The target is nucleoside 2-deoxyribosyltransferase from bacteria.

Target sequence: MRTVCICASKKYKKEVSQFCLDLEKLGVVVFEPNINEPIPEDAFFNSKHVTKTIFKGLTLEHFDWVRKADVCFVYNQDDYAGVSVSLEMGYACALGKPIYALNEKTGDPCRDSLIDKVVSTPAKLAKLLT

Starting binder sequence: GKKKFGEYNEEEQEKLRDDVSYYRREAEQYKRQVLAAIKYADGEETEEGIRAHEYYAVKKLIKEYEKYLEETGNDSPEAEEVLKEIKELKKALS

A model of the two together, with the target as the first chain:
Amino acid sequence: MRTVCICASKKYKKEVSQFCLDLEKLGVVVFEPNINEPIPEDAFFNSKHVTKTIFKGLTLEHFDWVRKADVCFVYNQDDYAGVSVSLEMGYACALGKPIYALNEKTGDPCRDSLIDKVVSTPAKLAKLLT
Amino acid sequence: GKKKFGEYNEEEQEKLRDDVSYYRREAEQYKRQVLAAIKYADGEETEEGIRAHEYYAVKKLIKEYEKYLEETGNDSPEAEEVLKEIKELKKALS
């Protein structure tokens, strides 16, 4: 019932993890982004086909979460969101899914225009979802 | 000079639980990467590549967590659960 899909850059991996944990402590069901580095740096795992398959799986899983969540939340610390967040915001917009964000700016005015509410803390977000 | 879990104040105990939860969630995320990707594998070689990627990533995570425990002395049941989860995931990559 109180479900949020988090969209974030891997730049803020630790901060996003804490934000998600704080939401869960408040009773929110959180679809936490899989923002680990899935592609290993060494040559053993450097297959282009394997890499593409992994990213396909991650992208389509995240789209499923956008469909299932009550709200899509953009974790745009420092007015920054990664390129892939554009995919999720566009999909959320097409579905009529509410888009909330940490800050009003993302570094792109088109994405900024899609933000319905700015919500600065897990506690405030949890309150809006009740 | 490591403290037992019960010797930390409430705020410190919560921080330790949150840190341990971070590593558990990381291990779960790598497991989900395989589950999300494997159904799109177009043959045994691709499936093996996806599972090999997970094994390496989980090994790296285990080393990072072991370093964390060495530096903080975290002997909590939460830390034991994260190590157990990572070891089970590593075994699954056999």

All structures and effects described here are computed predictions, plausible but untested by experiment.

What happens to binding if we change the binder's threonine 46 to valine, glycine 49 to alanine, histidine 53 to tyrosine and tyrosine 56 to phenylalanine?

Prediction: Binding becomes weaker, so the starting design remains the baseline, the best design so far. Phe56 gains contact with target Ile39 and Pro40, but Val46 lets go of target His49 and Thr53. Where His53 rested against target Pro38, Ile39 and Ile54, Tyr53 only grazes Ile39.

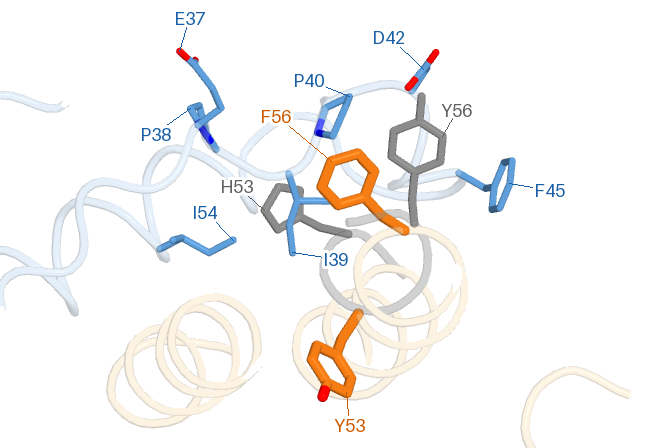
Tyrosine 56 to phenylalanine and histidine 53 to tyrosine, with old side chains gray, new ones orange, and target residues, including Ile39 and Pro40, blue. The close-ups each come from a single predicted structure, whose polar contacts are dashed; the description keeps to bonds found in a majority of the models.

What would you anticipate from changing aspartate 18 to glutamate, alanine 36 to leucine, tyrosine 40 to histidine and isoleucine 50 to histidine?

Prediction: A steep decline, with no reliable placement of the binder. In the baseline's first helix, Ala36 and Tyr40 both lie against target Gly57. Leucine may crowd that close fit, though any of these replacements could contribute.

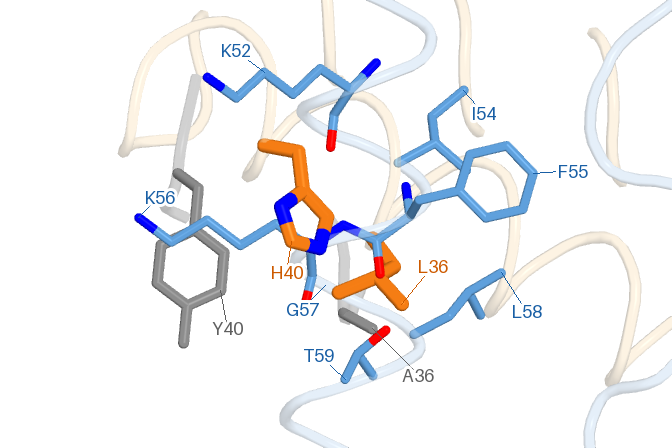
Tyrosine 40 to histidine and alanine 36 to leucine, overlaid on the baseline pose near target Lys56 and Gly57.

Is binding up, down or flat after changing isoleucine 38 to serine and lysine 60 to asparagine?

Prediction: Up, and this becomes the baseline. Neither position holds a steady contact before or after. Binder Gln29 trades a hydrogen bond with target Asn36 for one with Lys13, but the contacts do not clearly explain the gain.

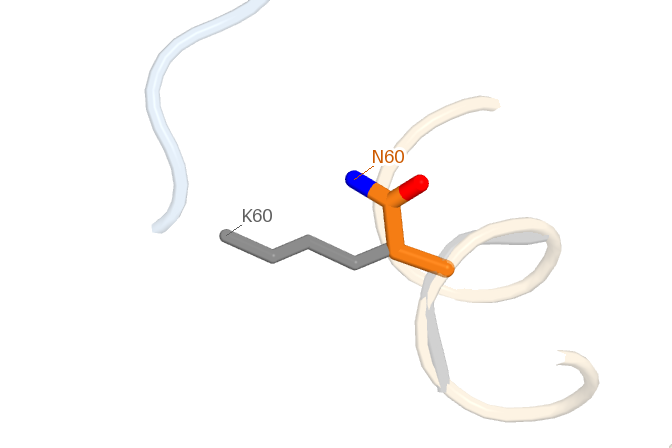
Lysine 60 to asparagine, with no target residue near enough to draw.

How is affinity affected by changing glutamate 26 to serine and histidine 53 to valine?

Prediction: Affinity decreases sharply. Ser26 hydrogen-bonds to target Asn36, and Val53 keeps the histidine's contacts with target Ile39 and Ile54. However, target Lys13 loses its salt bridge to binder Glu26 and its hydrogen bond to binder Gln29, perhaps with too little compensation.

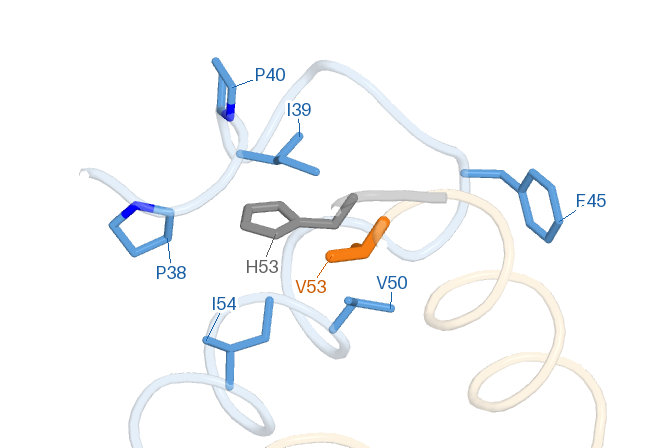
Histidine 53 to valine, near target Ile39 and Ile54.

Does binding go down after changing glutamate 26 to methionine, alanine 37 to leucine, glutamate 48 to tyrosine and histidine 53 to tyrosine?

Prediction: Yes, it goes down. Leu37 adds contact with target Val50 and Thr53, Tyr53 reaches target Phe44 and the Ile39 backbone, and Tyr48 finds no partner. Uncharged Met26 cannot keep the salt bridge to target Lys13, a loss that may outweigh the extra packing.

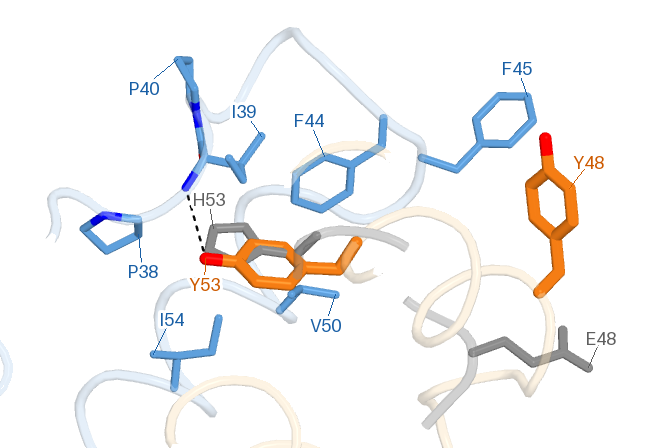
Histidine 53 to tyrosine and glutamate 48 to tyrosine, with target Ile39, Phe44 and Ile54.

How does a variant changing glutamate 26 to serine, alanine 37 to serine, histidine 53 to valine and leucine 69 to methionine compare with the baseline?

Prediction: It binds more tightly and becomes the baseline. Ser26 and Val53 fare badly as a pair, so the difference lies with Ser37, Met69 or both. Ser37 seems likelier: still small enough to sit against target Ile54, it adds a hydrogen bond to that residue's backbone, whereas Met69 has no lasting target contact. Binder Arg25 also gains hydrogen bonds to target Ser17 while giving up its salt bridge to Glu24.

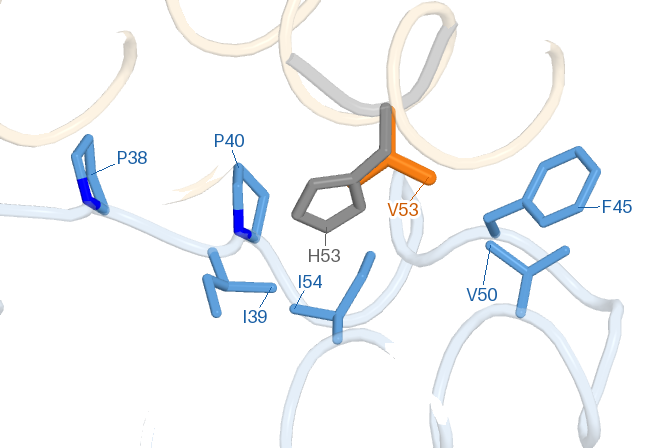
Histidine 53 to valine, with target Ile39, Val50 and Ile54.

What consequence does changing serine 26 to threonine and alanine 92 to lysine have for binding?

Prediction: Essentially none, and the baseline stays. Thr26, another small hydroxyl-bearing residue, brushes target Asn36 much as serine does, and also grazes Lys13. Position 92, in the third helix, remains outside the interface.

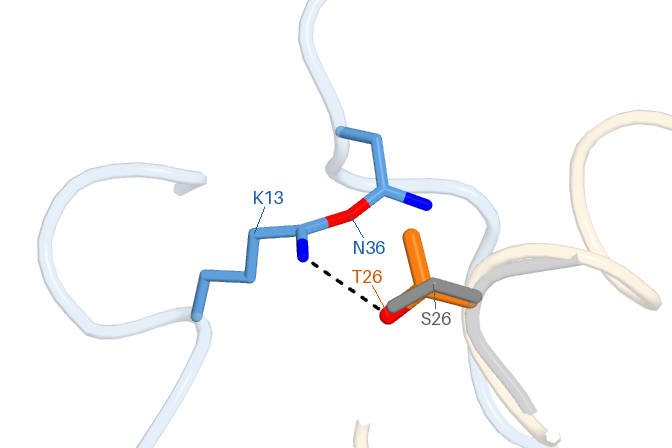
Serine 26 to threonine, near target Lys13 and Asn36.

If you tried glutamate 14 to aspartate, arginine 25 to valine, serine 37 to glutamate and isoleucine 50 to threonine, what would you expect?

Prediction: A large decline, leaving no dependable bound arrangement. Valine cannot reproduce Arg25's salt bridge to target Glu32 or its hydrogen bonds to Ser17. Glutamate may also be too large and charged for Ser37's place against target Ile54.

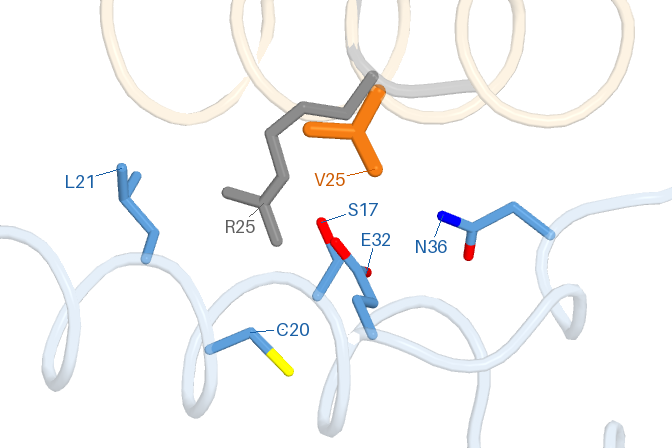
Arginine 25 to valine, overlaid on the baseline pose near target Ser17 and Glu32.

Up, down or flat: where does binding go with arginine 25 to tyrosine, aspartate 42 to glutamine, glycine 49 to alanine and valine 53 to alanine?

Prediction: Far down, and the binder's position becomes uncertain. The step removes the positive charge facing target Glu32, alters a hydrogen-bond partner of target His49 and shrinks a side chain touching target Ile54. Any of these could matter.

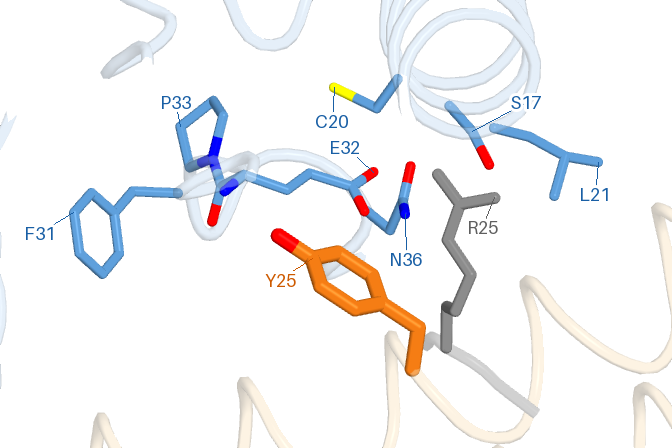
Arginine 25 to tyrosine, overlaid on the baseline pose near target Ser17, Leu21 and Glu32.

How would you judge the effect on affinity of arginine 25 to glutamine, glutamine 29 to proline, arginine 32 to alanine and glutamine 33 to tyrosine?

Prediction: Affinity decreases greatly, and no trustworthy complex emerges. In the baseline, these arginines pair with target Glu32 and Glu61, while Gln29 hydrogen-bonds to the target loop at Pro33 and Asn36. The replacements probably dismantle this polar network, and proline may distort the first helix.

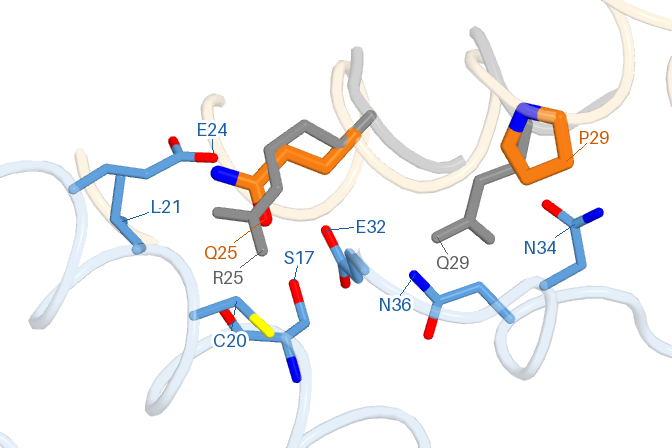
Glutamine 29 to proline and arginine 25 to glutamine, overlaid on the baseline pose near target Glu32, Asn34 and Asn36.

Does binding fall after changing glutamate 14 to phenylalanine, aspartate 18 to glutamate, arginine 25 to glutamine and aspartate 42 to asparagine?

Prediction: Yes, it falls a long way. None of the new residues keeps a steady hold on the target. The salt bridges from Glu14 and Asp18 to target Lys25 vanish, as do Arg25's bridge to target Glu32 and Asp42's hydrogen bond to target His49. These pairings may help hold the binder in register.

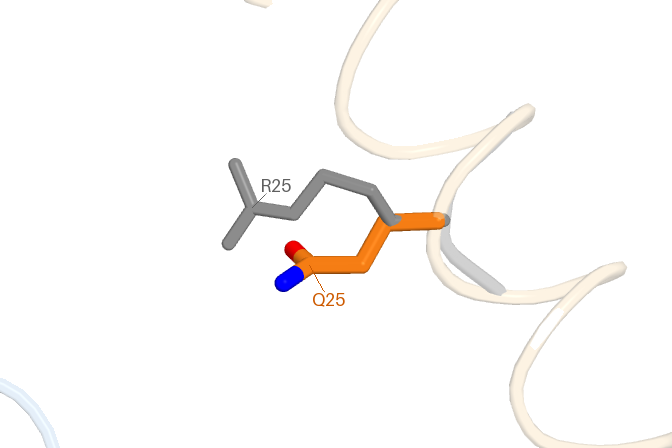
Arginine 25 to glutamine, with the baseline binder overlaid on the new pose and no target residue near enough to draw.

Compared with the baseline, how does a variant bind with lysine 31 to glutamate, glutamate 48 to lysine, glutamate 54 to asparagine and proline 77 to glutamate?

Prediction: It binds more tightly and is carried forward as the baseline. None of the new side chains engages the target steadily, so the benefit is presumably indirect. Binder Gln33 gains a hydrogen bond to the backbone of target Pro38 and contact with target Ile54, but no single replacement can be credited.

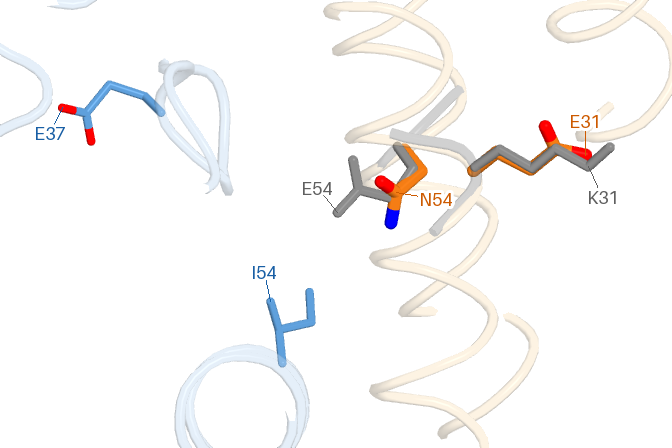
Glutamate 54 to asparagine and lysine 31 to glutamate, with target Glu37 and Ile54.

What happens to binding with tyrosine 30 to isoleucine, leucine 35 to arginine, threonine 46 to asparagine and isoleucine 50 to valine?

Prediction: Binding becomes weaker. Asn46 adds hydrogen bonds to target His49 and Thr53, Val50 settles against target Thr53 and Ile54, and Arg35 stays unengaged. Yet Ile30 only skims the target loop where Tyr30 lay against Asn36 and bonded to the Glu37 backbone, possibly the deciding loss.

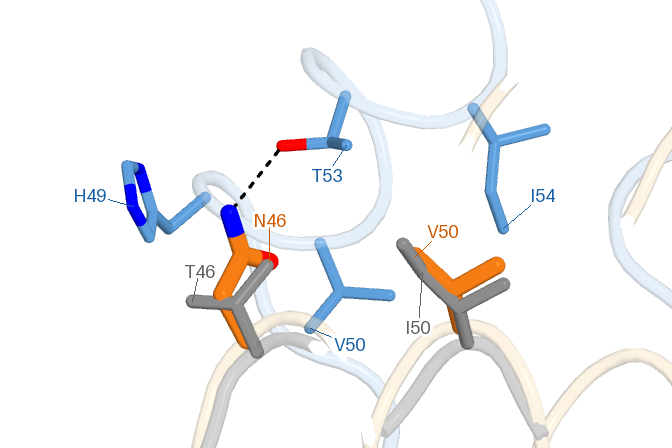
Threonine 46 to asparagine and isoleucine 50 to valine, near target His49, Thr53 and Ile54.

What outcome would you anticipate from aspartate 18 to serine, arginine 25 to phenylalanine, arginine 32 to glutamine and valine 53 to threonine?

Prediction: A severe decline, with the binding geometry unresolved. The step removes charges that pair with target Lys25 and Glu32. It also puts a hydroxyl where Val53 meets the target's hydrophobic Ile39 and Ile54, so several causes are plausible.

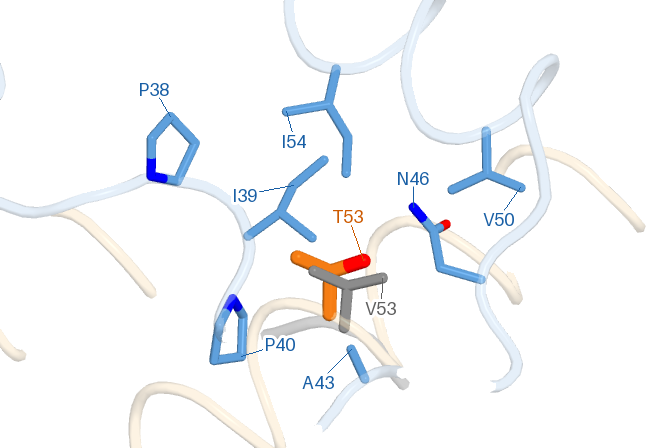
Valine 53 to threonine, overlaid on the baseline pose near target Ile39, Asn46 and Ile54.

Is binding up, down or flat with glutamine 13 to lysine, lysine 15 to glutamate, alanine 52 to lysine and glutamate 80 to lysine?

Prediction: Down. Of these positions, only 52 meets the target, touching Phe45 before and after. Elsewhere, binder Gln33 loses its bond to target Pro38 and binder Ala57 leaves target Pro40, but other contacts form, so the cause is unclear.

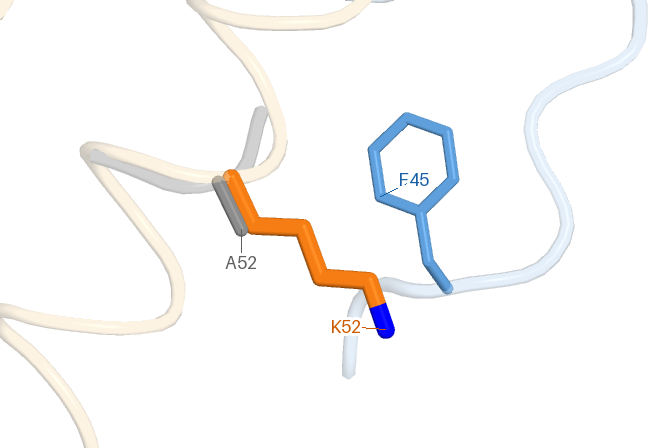
Alanine 52 to lysine, beside target Phe45.

How does affinity respond to threonine 46 to valine, valine 53 to tyrosine, tyrosine 56 to phenylalanine and asparagine 60 to glutamate?

Prediction: Affinity decreases. Val46 and Phe56 preserve their predecessors' packing, and Tyr53 reaches the backbone of target Glu37 as binder Tyr30 loses its bond there. Asn60 hydrogen-bonds to target Asp42 in this baseline, whereas Glu60 drops that contact, perhaps because the negative charges repel.

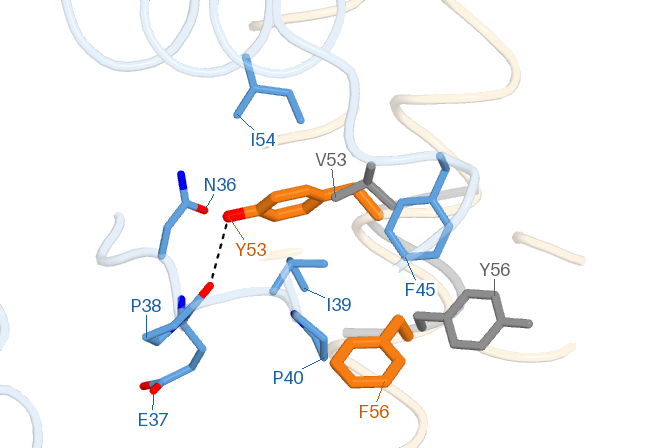
Valine 53 to tyrosine and tyrosine 56 to phenylalanine, near target Glu37, Ile39 and Phe45.

Does binding go down after changing tyrosine 56 to phenylalanine and lysine 91 to glutamate?

Prediction: Yes, it goes down. Phe56 keeps contact with target Phe45 and adds Phe44, while position 91 stays off the interface. Hydrogen bonds from binder Arg25 to the target's Ser17 side chain and from binder Gln33 to target Pro38 disappear, but the contacts do not reveal which replacement is responsible.

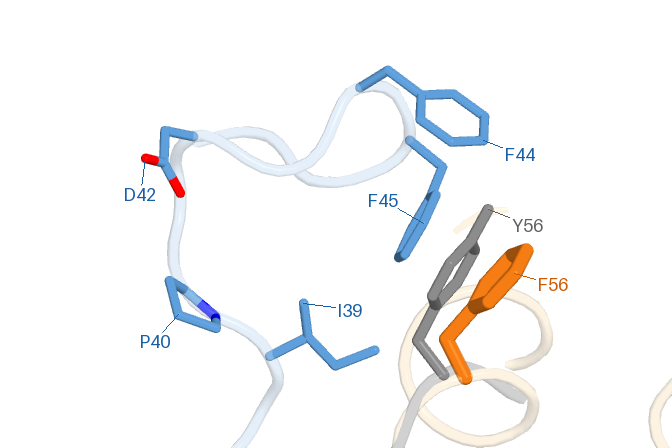
Tyrosine 56 to phenylalanine, near target Phe44 and Phe45.

The best design overall comes from the twelfth step and is predicted to bind far better than the start. Its replacements are Ser26, Glu31, Ser37, Ser38, Lys48, Val53, Asn54, Asn60, Met69 and Glu77.

Final binder sequence: GKKKFGEYNEEEQEKLRDDVSYYRRSAEQYERQVLASSKYADGEETEKGIRAVNYYAVKNLIKEYEKYMEETGNDSEEAEEVLKEIKELKKALS

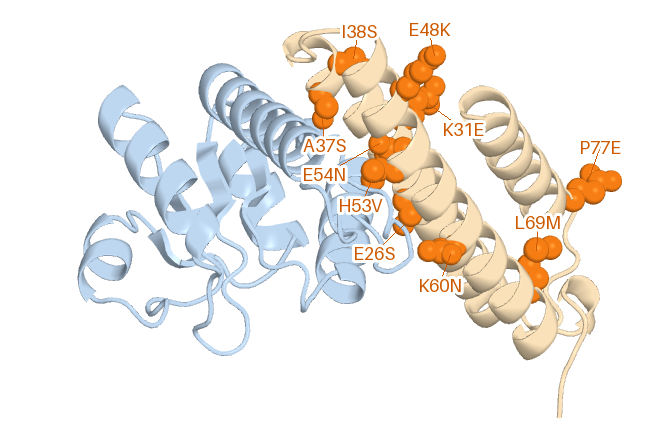
The final complex, with the target pale blue, the binder pale orange and side chains that differ from the start as orange spheres.

Against this target, the predictions favor a first helix with complementary charges: acidic Glu14 and Asp18 facing target Lys25, and Arg25 reaching target Glu32 and Ser17. Every step that replaces Arg25 fares far worse, although none changes it alone. Further along, Gln29, Tyr30 and Gln33 supply hydrogen bonds to the target loop from Ile35 to Pro38. Small residues appear to suit positions 36 and 37, with Ser37 bonding to the backbone of target Ile54, while aromatic Tyr40 covers target Lys56, Gly57 and Leu60.

Beyond that helix, the favored design holds target His49 with Asp42 and Thr46, and target Phe45 with Ala52 and Tyr56. It sets compact, nonpolar Val53 against target Ile39 and Ile54, and offers neutral Asn60 to target Asp42. The predictions discourage stripping out the charge pairs at target Lys25 and Glu32, enlarging position 36 or 37, putting proline in the middle of the first helix, and using Tyr53 or Phe56. Each of these warnings comes from combined replacements, and context matters: Ser26 with Val53 is favored only once Ser37 and Met69 accompany them.